Q: Which surface does the nanobody cover on this target, a DUF7884 domain-containing protein from Bacteria candidate phyla?

The target sequence is: MIARLLPSPTAARAAAILREVFSGIQGPLSFRLWDGTGVPLSGDKPLCMVAIKSPEAFLHLIRNPSPYHFAEAYVQGKIDLEGDLFSVMPVANQLEEVRLPLLQKLRLVLSLWRR

The starting nanobody is: QVQLVESGGGLVQAGGTLKLSCAASGSIFYILQMAWYRQAPGKQRELVASINLNGRTEYADSVKGRFTISKDNAENTLYLRMNSLKPEDTAVYYCKAFVLQSRGLFEYWGQGTQVTVSS

This is the structural model for those sequences.
Amino acid sequence: MIARLLPSPTAARAAAILREVFSGIQGPLSFRLWDGTGVPLSGDKPLCMVAIKSPEAFLHLIRNPSPYHFAEAYVQGKIDLEGDLFSVMPVANQLEEVRLPLLQKLRLVLSLWRR
Amino acid sequence: QVQLVESGGGLVQAGGTLKLSCAASGSIFYILQMAWYRQAPGKQRELVASINLNGRTEYADSVKGRFTISKDNAENTLYLRMNSLKPEDTAVYYCKAFVLQSRGLFEYWGQGTQVTVSS
């Protein structure tokens, strides 16, 4: 519901949101957005690259972040996973623990999206 | 629950060929990645080869060109064809799967199958 009412973010805005969401989370992951923008979590070399192929895929993931919706996006080709997918588990566990505050943070960020 | 059962191990002479299988069963929505690992006595378990849902594969440098990973999605079965086997390939080979179930993402290991390569 909420994602249907939100404007599509630019890759720069999506990158800023990802950096904030993952500011306290470490793992051997990096994101690559639809314009090629990279968002590394930590370390020199990620074990897994999460390619988010469109603004719509990004909104789908952050609207209701869960292991199920993540896997569903991968199956549907909305994201691609390159490298060691097993490295996702520690990051997914950390995200599950902050899922409710994440939704509240995203609503605040989107409300401040200034028009 | 998900079970992984390996088979196809055994004793083979150097230069020989073996084909390992790993059958996955249980309540599975999707298998996102499967992999073969091996552990020789006194060594750490190491990645041999992996294959993702989209068919992308990766291999350890020590097995490139000799081993081939493949899968049968209809049967939820992972394979490892091992050609030109060397005594250094002697190890217990383990299957690993990263799966989506109703409650989320989980990883599972098989019990292992012994591969012994004699001179």

A: The site combines two helical stretches of the target, P67 to V75 and L85 to M89, with the strand from I79 to L81 and the loop glycines G77 and G83. It is largely hydrophobic, with acidic side chains at E72 and D80. Structures and binding changes alike come from prediction, not from the lab. Numbering is sequential along each chain, with no antibody scheme. Each candidate carries mutations in the binder and is compared with the template, the best design so far.

Q: What does Y30S do in CDR1 of the starting binder?

A: Predicted affinity rises, and this candidate becomes the template. The starting binder has no reliable placement on the target, whereas S30 can be placed just brushing target V75. So faint a contact explains little, and the gain may come from removing an awkward aromatic ring.

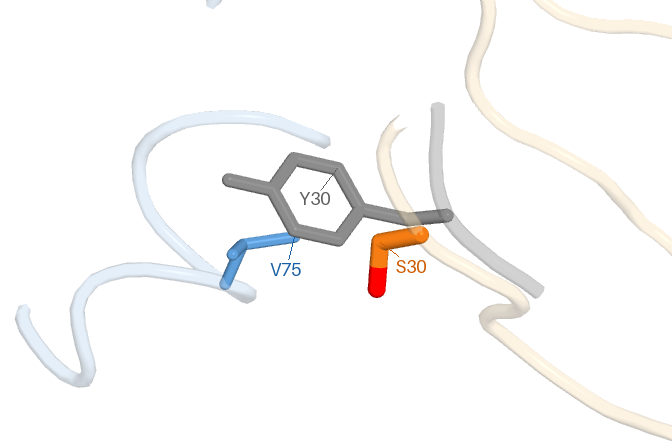
Y30S beside target V75, with the old side chain gray, the new one orange and target residues blue. Dashes in these pictures mark polar contacts in a single prediction; the text goes by what most predictions agree on, which may be fewer bonds.

Q: What about N52T in CDR2?

A: It is predicted to be neutral, so N52 stays. The asparagine grazes target Y74 and L81, and the threonine grazes Y74 and L85. One small polar side chain replaces another without gaining a firm hold.

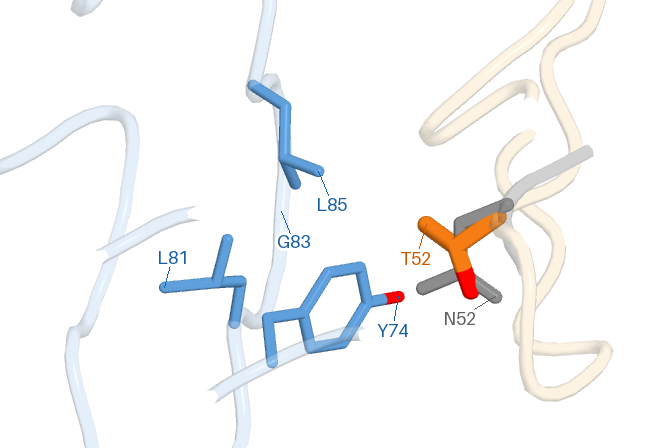
N52T with target Y74, L81, G83 and L85.

Q: How does N54R fare in the same loop?

A: This candidate ranks higher, and R54 joins S30 in the template. N54 hydrogen-bonds to target D80, while the arginine lies against target Y74 and hydrogen-bonds to its backbone. Binder N52 also gains a hydrogen bond to the backbone of target L81. Arginine probably suits the spot because its long stem can cover a ring while its tip reaches a carbonyl.

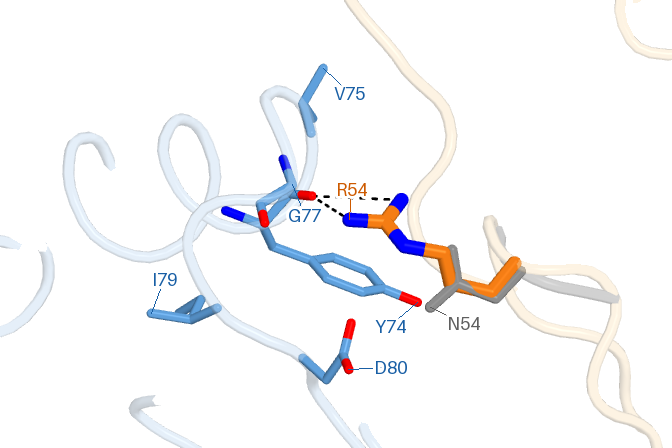
N54R with target Y74, V75, G77, I79 and D80.

Q: And L105G in CDR3?

A: Predicted affinity falls sharply, and the template keeps L105. The leucine rests on P67 and A71 of a target helix, and with glycine the binder has no dependable placement. Removing the side chain likely costs hydrophobic contact and may also loosen the loop.

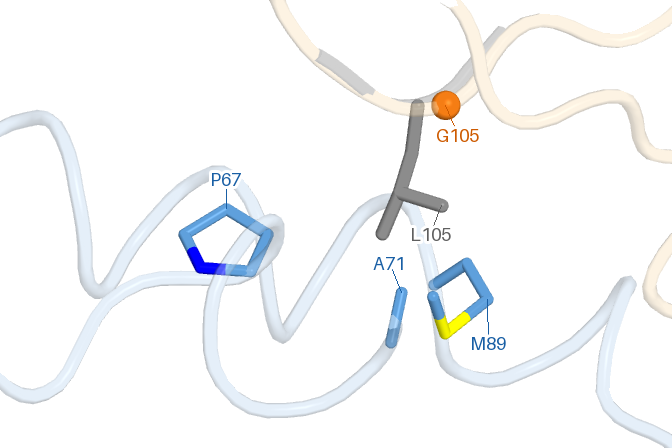
L105G with target P67, A71 and M89.

Q: What happens with S30N?

A: The ranking is essentially unchanged, so S30 remains. In the current template the serine sits against target V75, and asparagine does too. A salt bridge between binder R56 and target E82 disappears, which suggests that this pairing is not essential on its own.

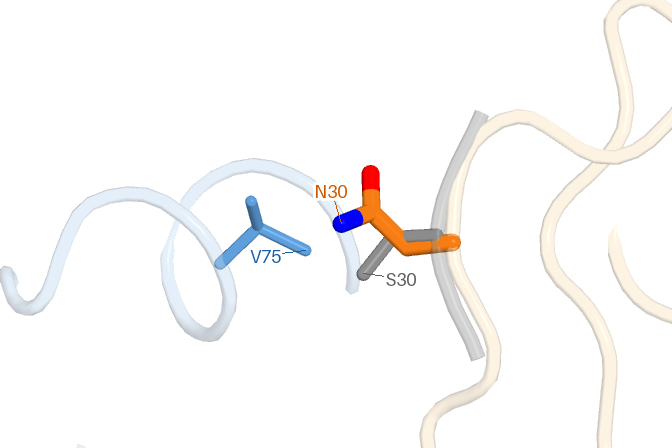
S30N beside target V75.

Q: And S30Y, which restores the starting residue while keeping R54?

A: It is computed to be strongly unfavorable and is dropped. Tyrosine still meets target V75, but CDR2 loses the hydrogen bonds from N52 to the target L81 backbone and from the L53 backbone to target Y74, along with the R56 salt bridge to target E82. Since serine and asparagine both fit, the likely problem is bulk that shifts the neighboring loop out of position.

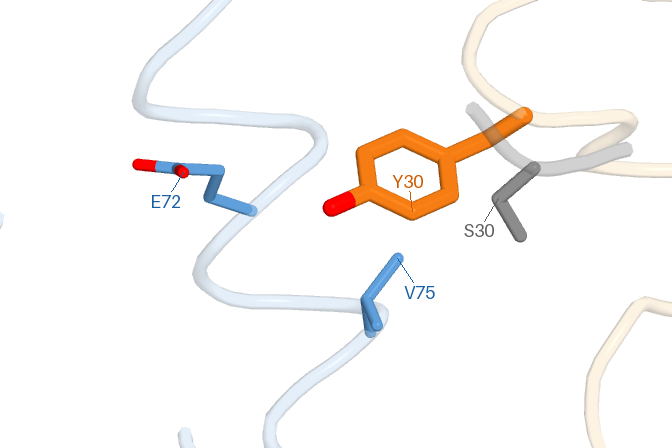
S30Y with target E72 and V75.

Q: What comes of Q33N+F98L, in CDR1 and CDR3?

A: Predicted affinity rises greatly, and both mutations enter the template. N33 keeps the glutamine's contact with target L85 and F86 but gives up its hydrogen bonds to the backbone of G83 and L85. L98 covers target L85, F86 and M89, just as the phenylalanine does. Elsewhere, binder L105 picks up target M89, while N52 loses its hydrogen bonds to target Y74 and L81, and L53 loses its own to Y74.

The smaller side chains may let the binder settle more closely onto this hydrophobic helix, outweighing the lost bonds. Neither mutation appears alone, so the credit belongs to the pair.

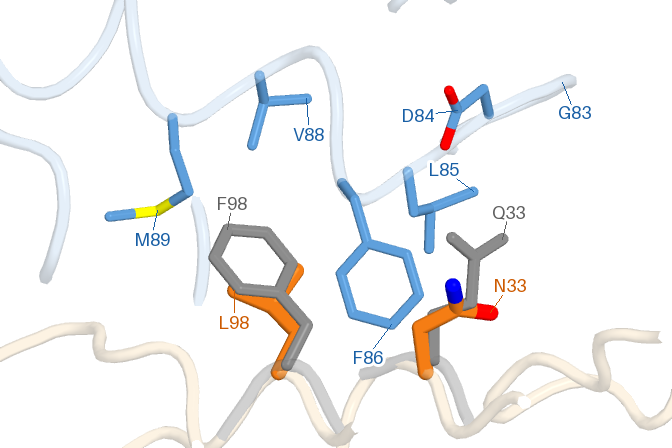
Q33N+F98L with target G83, D84, L85, F86, V88 and M89.

Q: How does L32F+R54W, in CDR1 and CDR2, compare?

A: It ranks far lower, and neither mutation is kept. In the template, L32 nestles against target A71 and Y74. R54 lies on Y74, hydrogen-bonds to the backbone of Y74 and I79, and forms a salt bridge with target D80. The candidate cannot be placed with confidence. Tryptophan cannot replace the arginine's charge, and phenylalanine may crowd the helix, but either or both could be responsible.

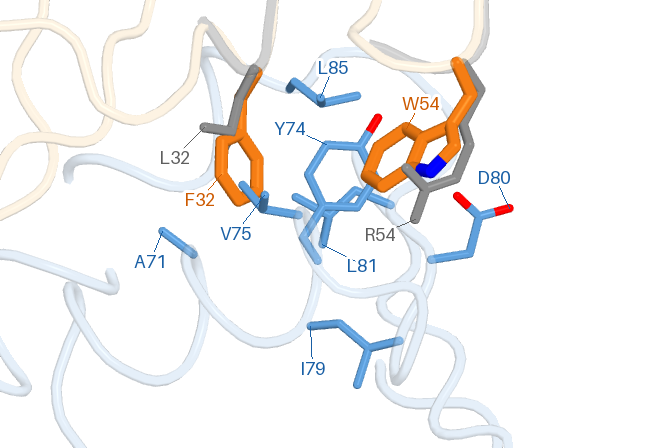
L32F+R54W laid onto the template's pose, with target A71, Y74, V75, I79, D80, L81 and L85.

Q: What about F29Y+L32W, both in CDR1?

A: The pair is predicted to be highly deleterious, and the template stands. F29 leans on target Y68, but Y29 finds no lasting contact. W32 keeps the leucine's contact with target A71, leaves Y74 and reaches P67, F70 and V88.

Other binder residues shift too. N52 gains a hydrogen bond to target Y74, L53 meets A71, and L100 moves from A71 to P67, while S30 loses target V75 and A35 loses F86. This looks like a binder pushed into a poorer seat despite its new contacts, though the two mutations cannot be judged separately.

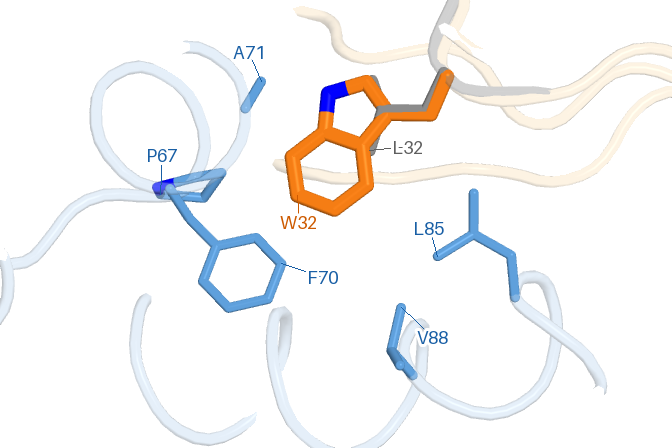
L32W with target P67, F70, A71, L85 and V88, the old binder laid onto the new pose.

Q: Does N52T behave differently now that the template has R54, N33 and L98?

A: It is again computed to be neutral, and N52 stays. The asparagine only skims target Y74, L81 and L85. Threonine settles against L85, plausibly through its methyl group, and binder R56 gains a hydrogen bond to the target L81 backbone. Neither gain shows in the ranking.

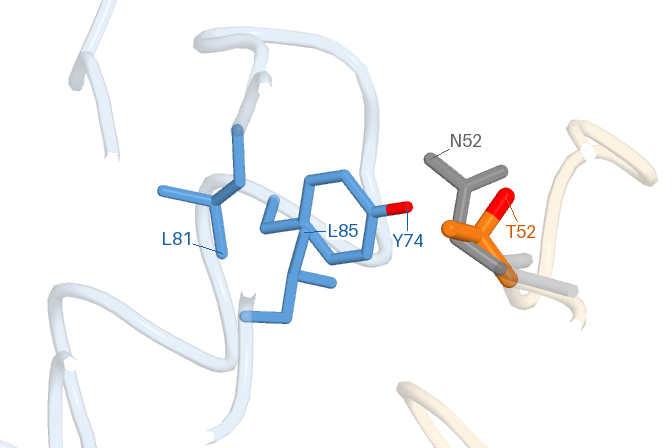
N52T with target Y74, L81 and L85.

Q: What does E58L do at the end of CDR2?

A: Predicted affinity holds level, so the template keeps E58. The glutamate hardly reaches target G83, while leucine rests against it. A loop glycine offers little surface to bury, which may be why the closer contact brings nothing.

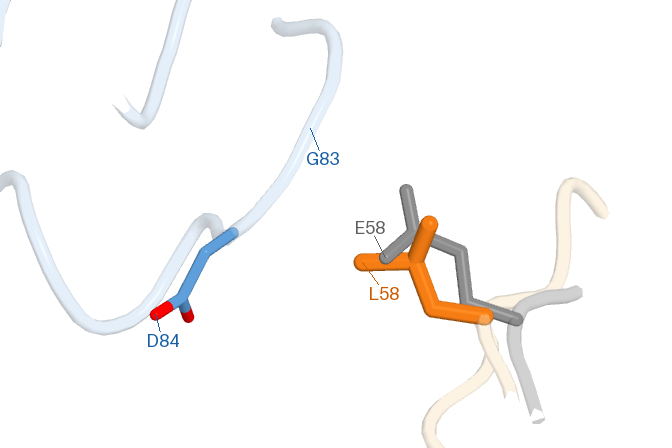
E58L with target G83 and D84.

Q: And E58N?

A: It ranks alongside the template and is not adopted. The shorter, uncharged amide loses the faint touch on target G83 and finds no stable partner, at no apparent cost.

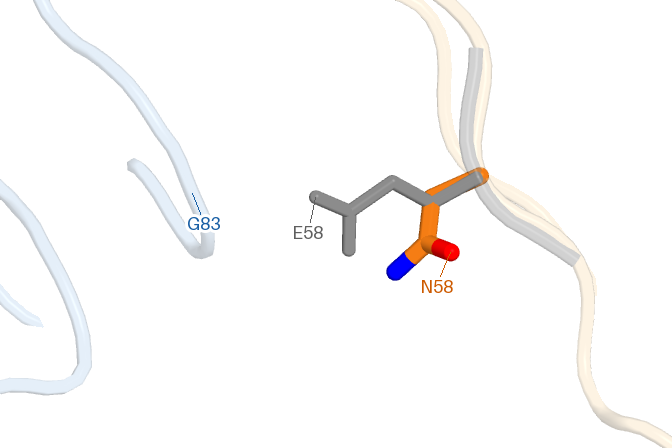
E58N near target G83.

Q: What about E58A?

A: This is also predicted to be neutral, leaving E58 in place. Alanine makes no persistent contact with the target, so the glutamate's reach toward G83 seems dispensable.

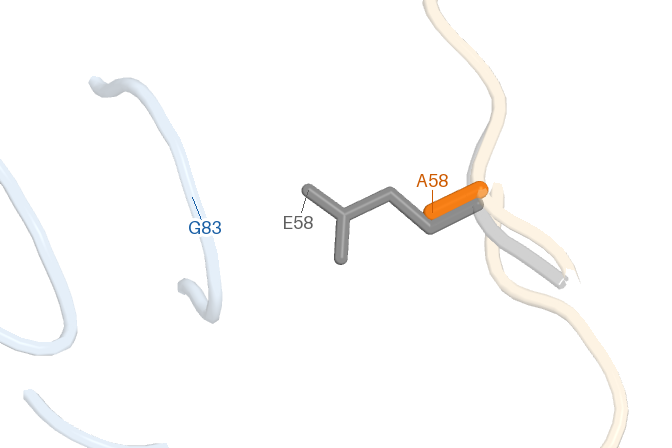
E58A near target G83.

Q: How does L98Y fare in CDR3?

A: Predicted affinity falls steeply, and L98 is retained. Leucine fits against target L85, F86 and M89, whereas tyrosine leaves the binder without a trustworthy placement. Phenylalanine reaches those same residues in earlier templates, so a ring can be accommodated, at least alongside Q33. Tyrosine's hydroxyl probably adds unwelcome length and polarity.

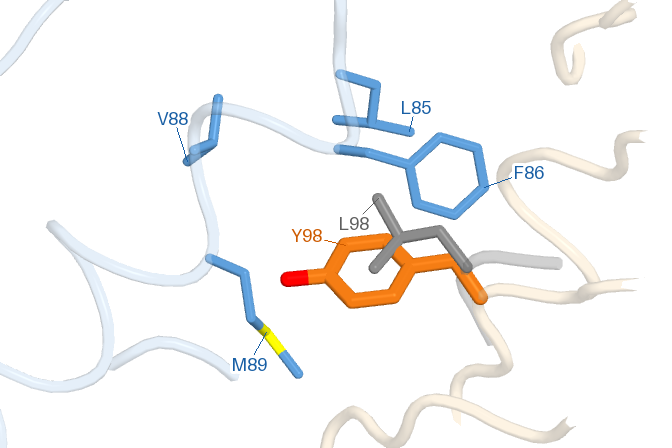
L98Y with target L85, F86, V88 and M89.

Q: And L98D?

A: It too ranks far lower and is discarded. No convincing complex emerges to replace the leucine's fit against target L85, F86 and M89. Aspartate is close to leucine in shape, so the likely penalty is burying a charge among nonpolar side chains.

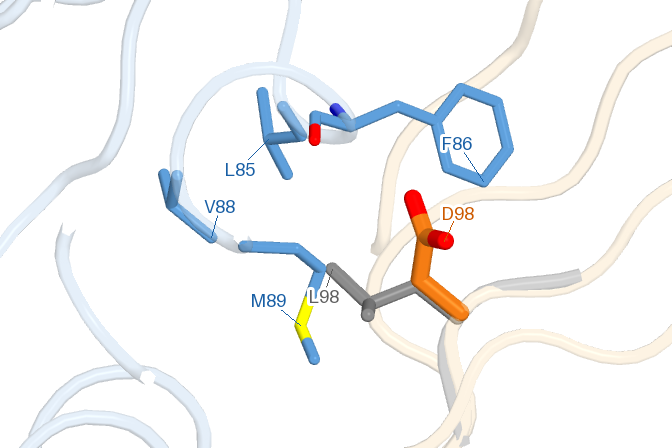
L98D laid onto the template's pose, with target L85, F86, V88 and M89.

Q: What does the charge reversal E58K do?

A: The ranking scarcely moves, and E58 stays. Lysine loses the slight touch on target G83 and holds on to nothing else. With acidic, basic, polar and nonpolar residues all comparable, this position appears to lie at the rim of the interface.

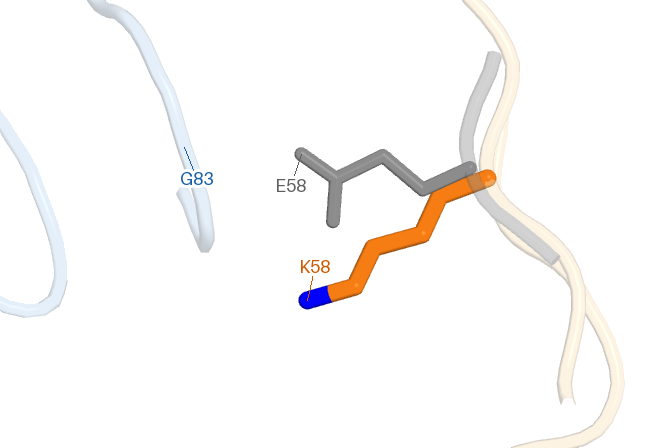
E58K near target G83.

Q: What about L105H in CDR3?

A: The mutation is computed to be very unfavorable, so L105 remains. In this template the leucine spans target A71 and M89. Histidine keeps M89 but trades A71 for P67. That modest shift does not fully explain so large a drop, though a flat, polar ring is probably a poor match for this hydrophobic surface.

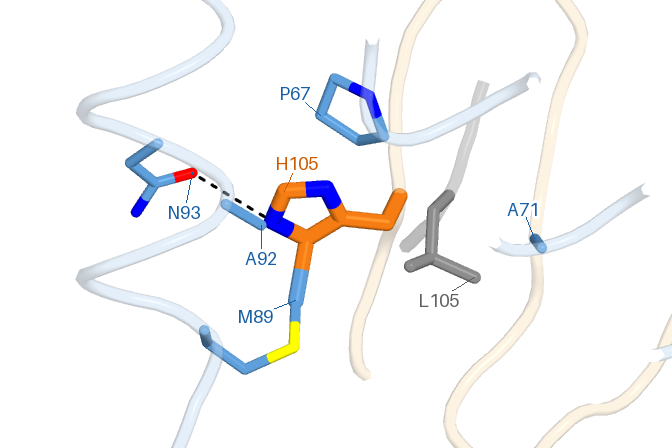
L105H with target P67, A71, M89, A92 and N93.

Q: Which design comes out best overall?

A: It is the template carrying Y30S+Q33N+N54R+F98L, which ranks far higher than the start and has a confidently predicted interface.

Its sequence is: QVQLVESGGGLVQAGGTLKLSCAASGSIFSILNMAWYRQAPGKQRELVASINLRGRTEYADSVKGRFTISKDNAENTLYLRMNSLKPEDTAVYYCKALVLQSRGLFEYWGQGTQVTVSS

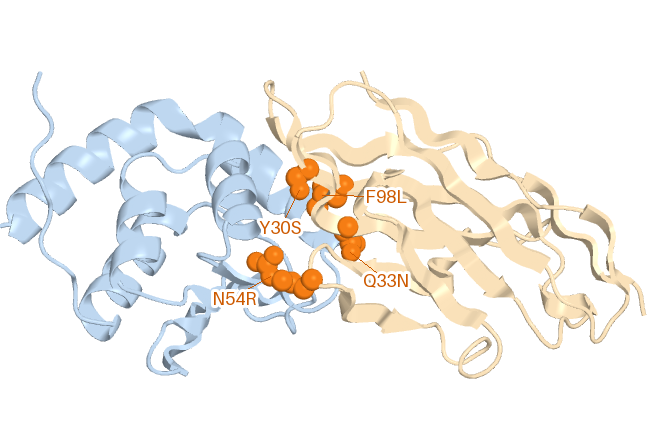
The final complex, with the target pale blue, the binder pale orange and the side chains that differ from the start as orange spheres.

Q: So what does this target want from a binder?

A: The predictions favor closely fitted hydrophobic contact across both helical stretches. Binder L98 covers target L85, F86 and M89, with N33 beside it on L85 and F86, while L105 links target A71 to M89. Binder L32 sits on target A71 and Y74, and F29 on Y68. Binder A35, L53, K96, L100 and E107 complete the contact surface, though no mutation tests them.

Toward the target strand, the predictions favor arginine at binder position 54, which lies on target Y74, bonds to the backbone and pairs with D80. Position 30 does best with a small polar residue, serine or asparagine, next to target V75. Position 52 accepts asparagine or threonine, and 58 tolerates every substitution tried.

The predictions argue against tyrosine at binder position 30, tyrosine or aspartate at 98, and glycine or histidine at 105. They also disfavor L32F+R54W and F29Y+L32W, which hints that large rings fit poorly at 32 without isolating that effect. Overall, a snug fit on the target's nonpolar surface appears to matter more than extra contacts around its edge.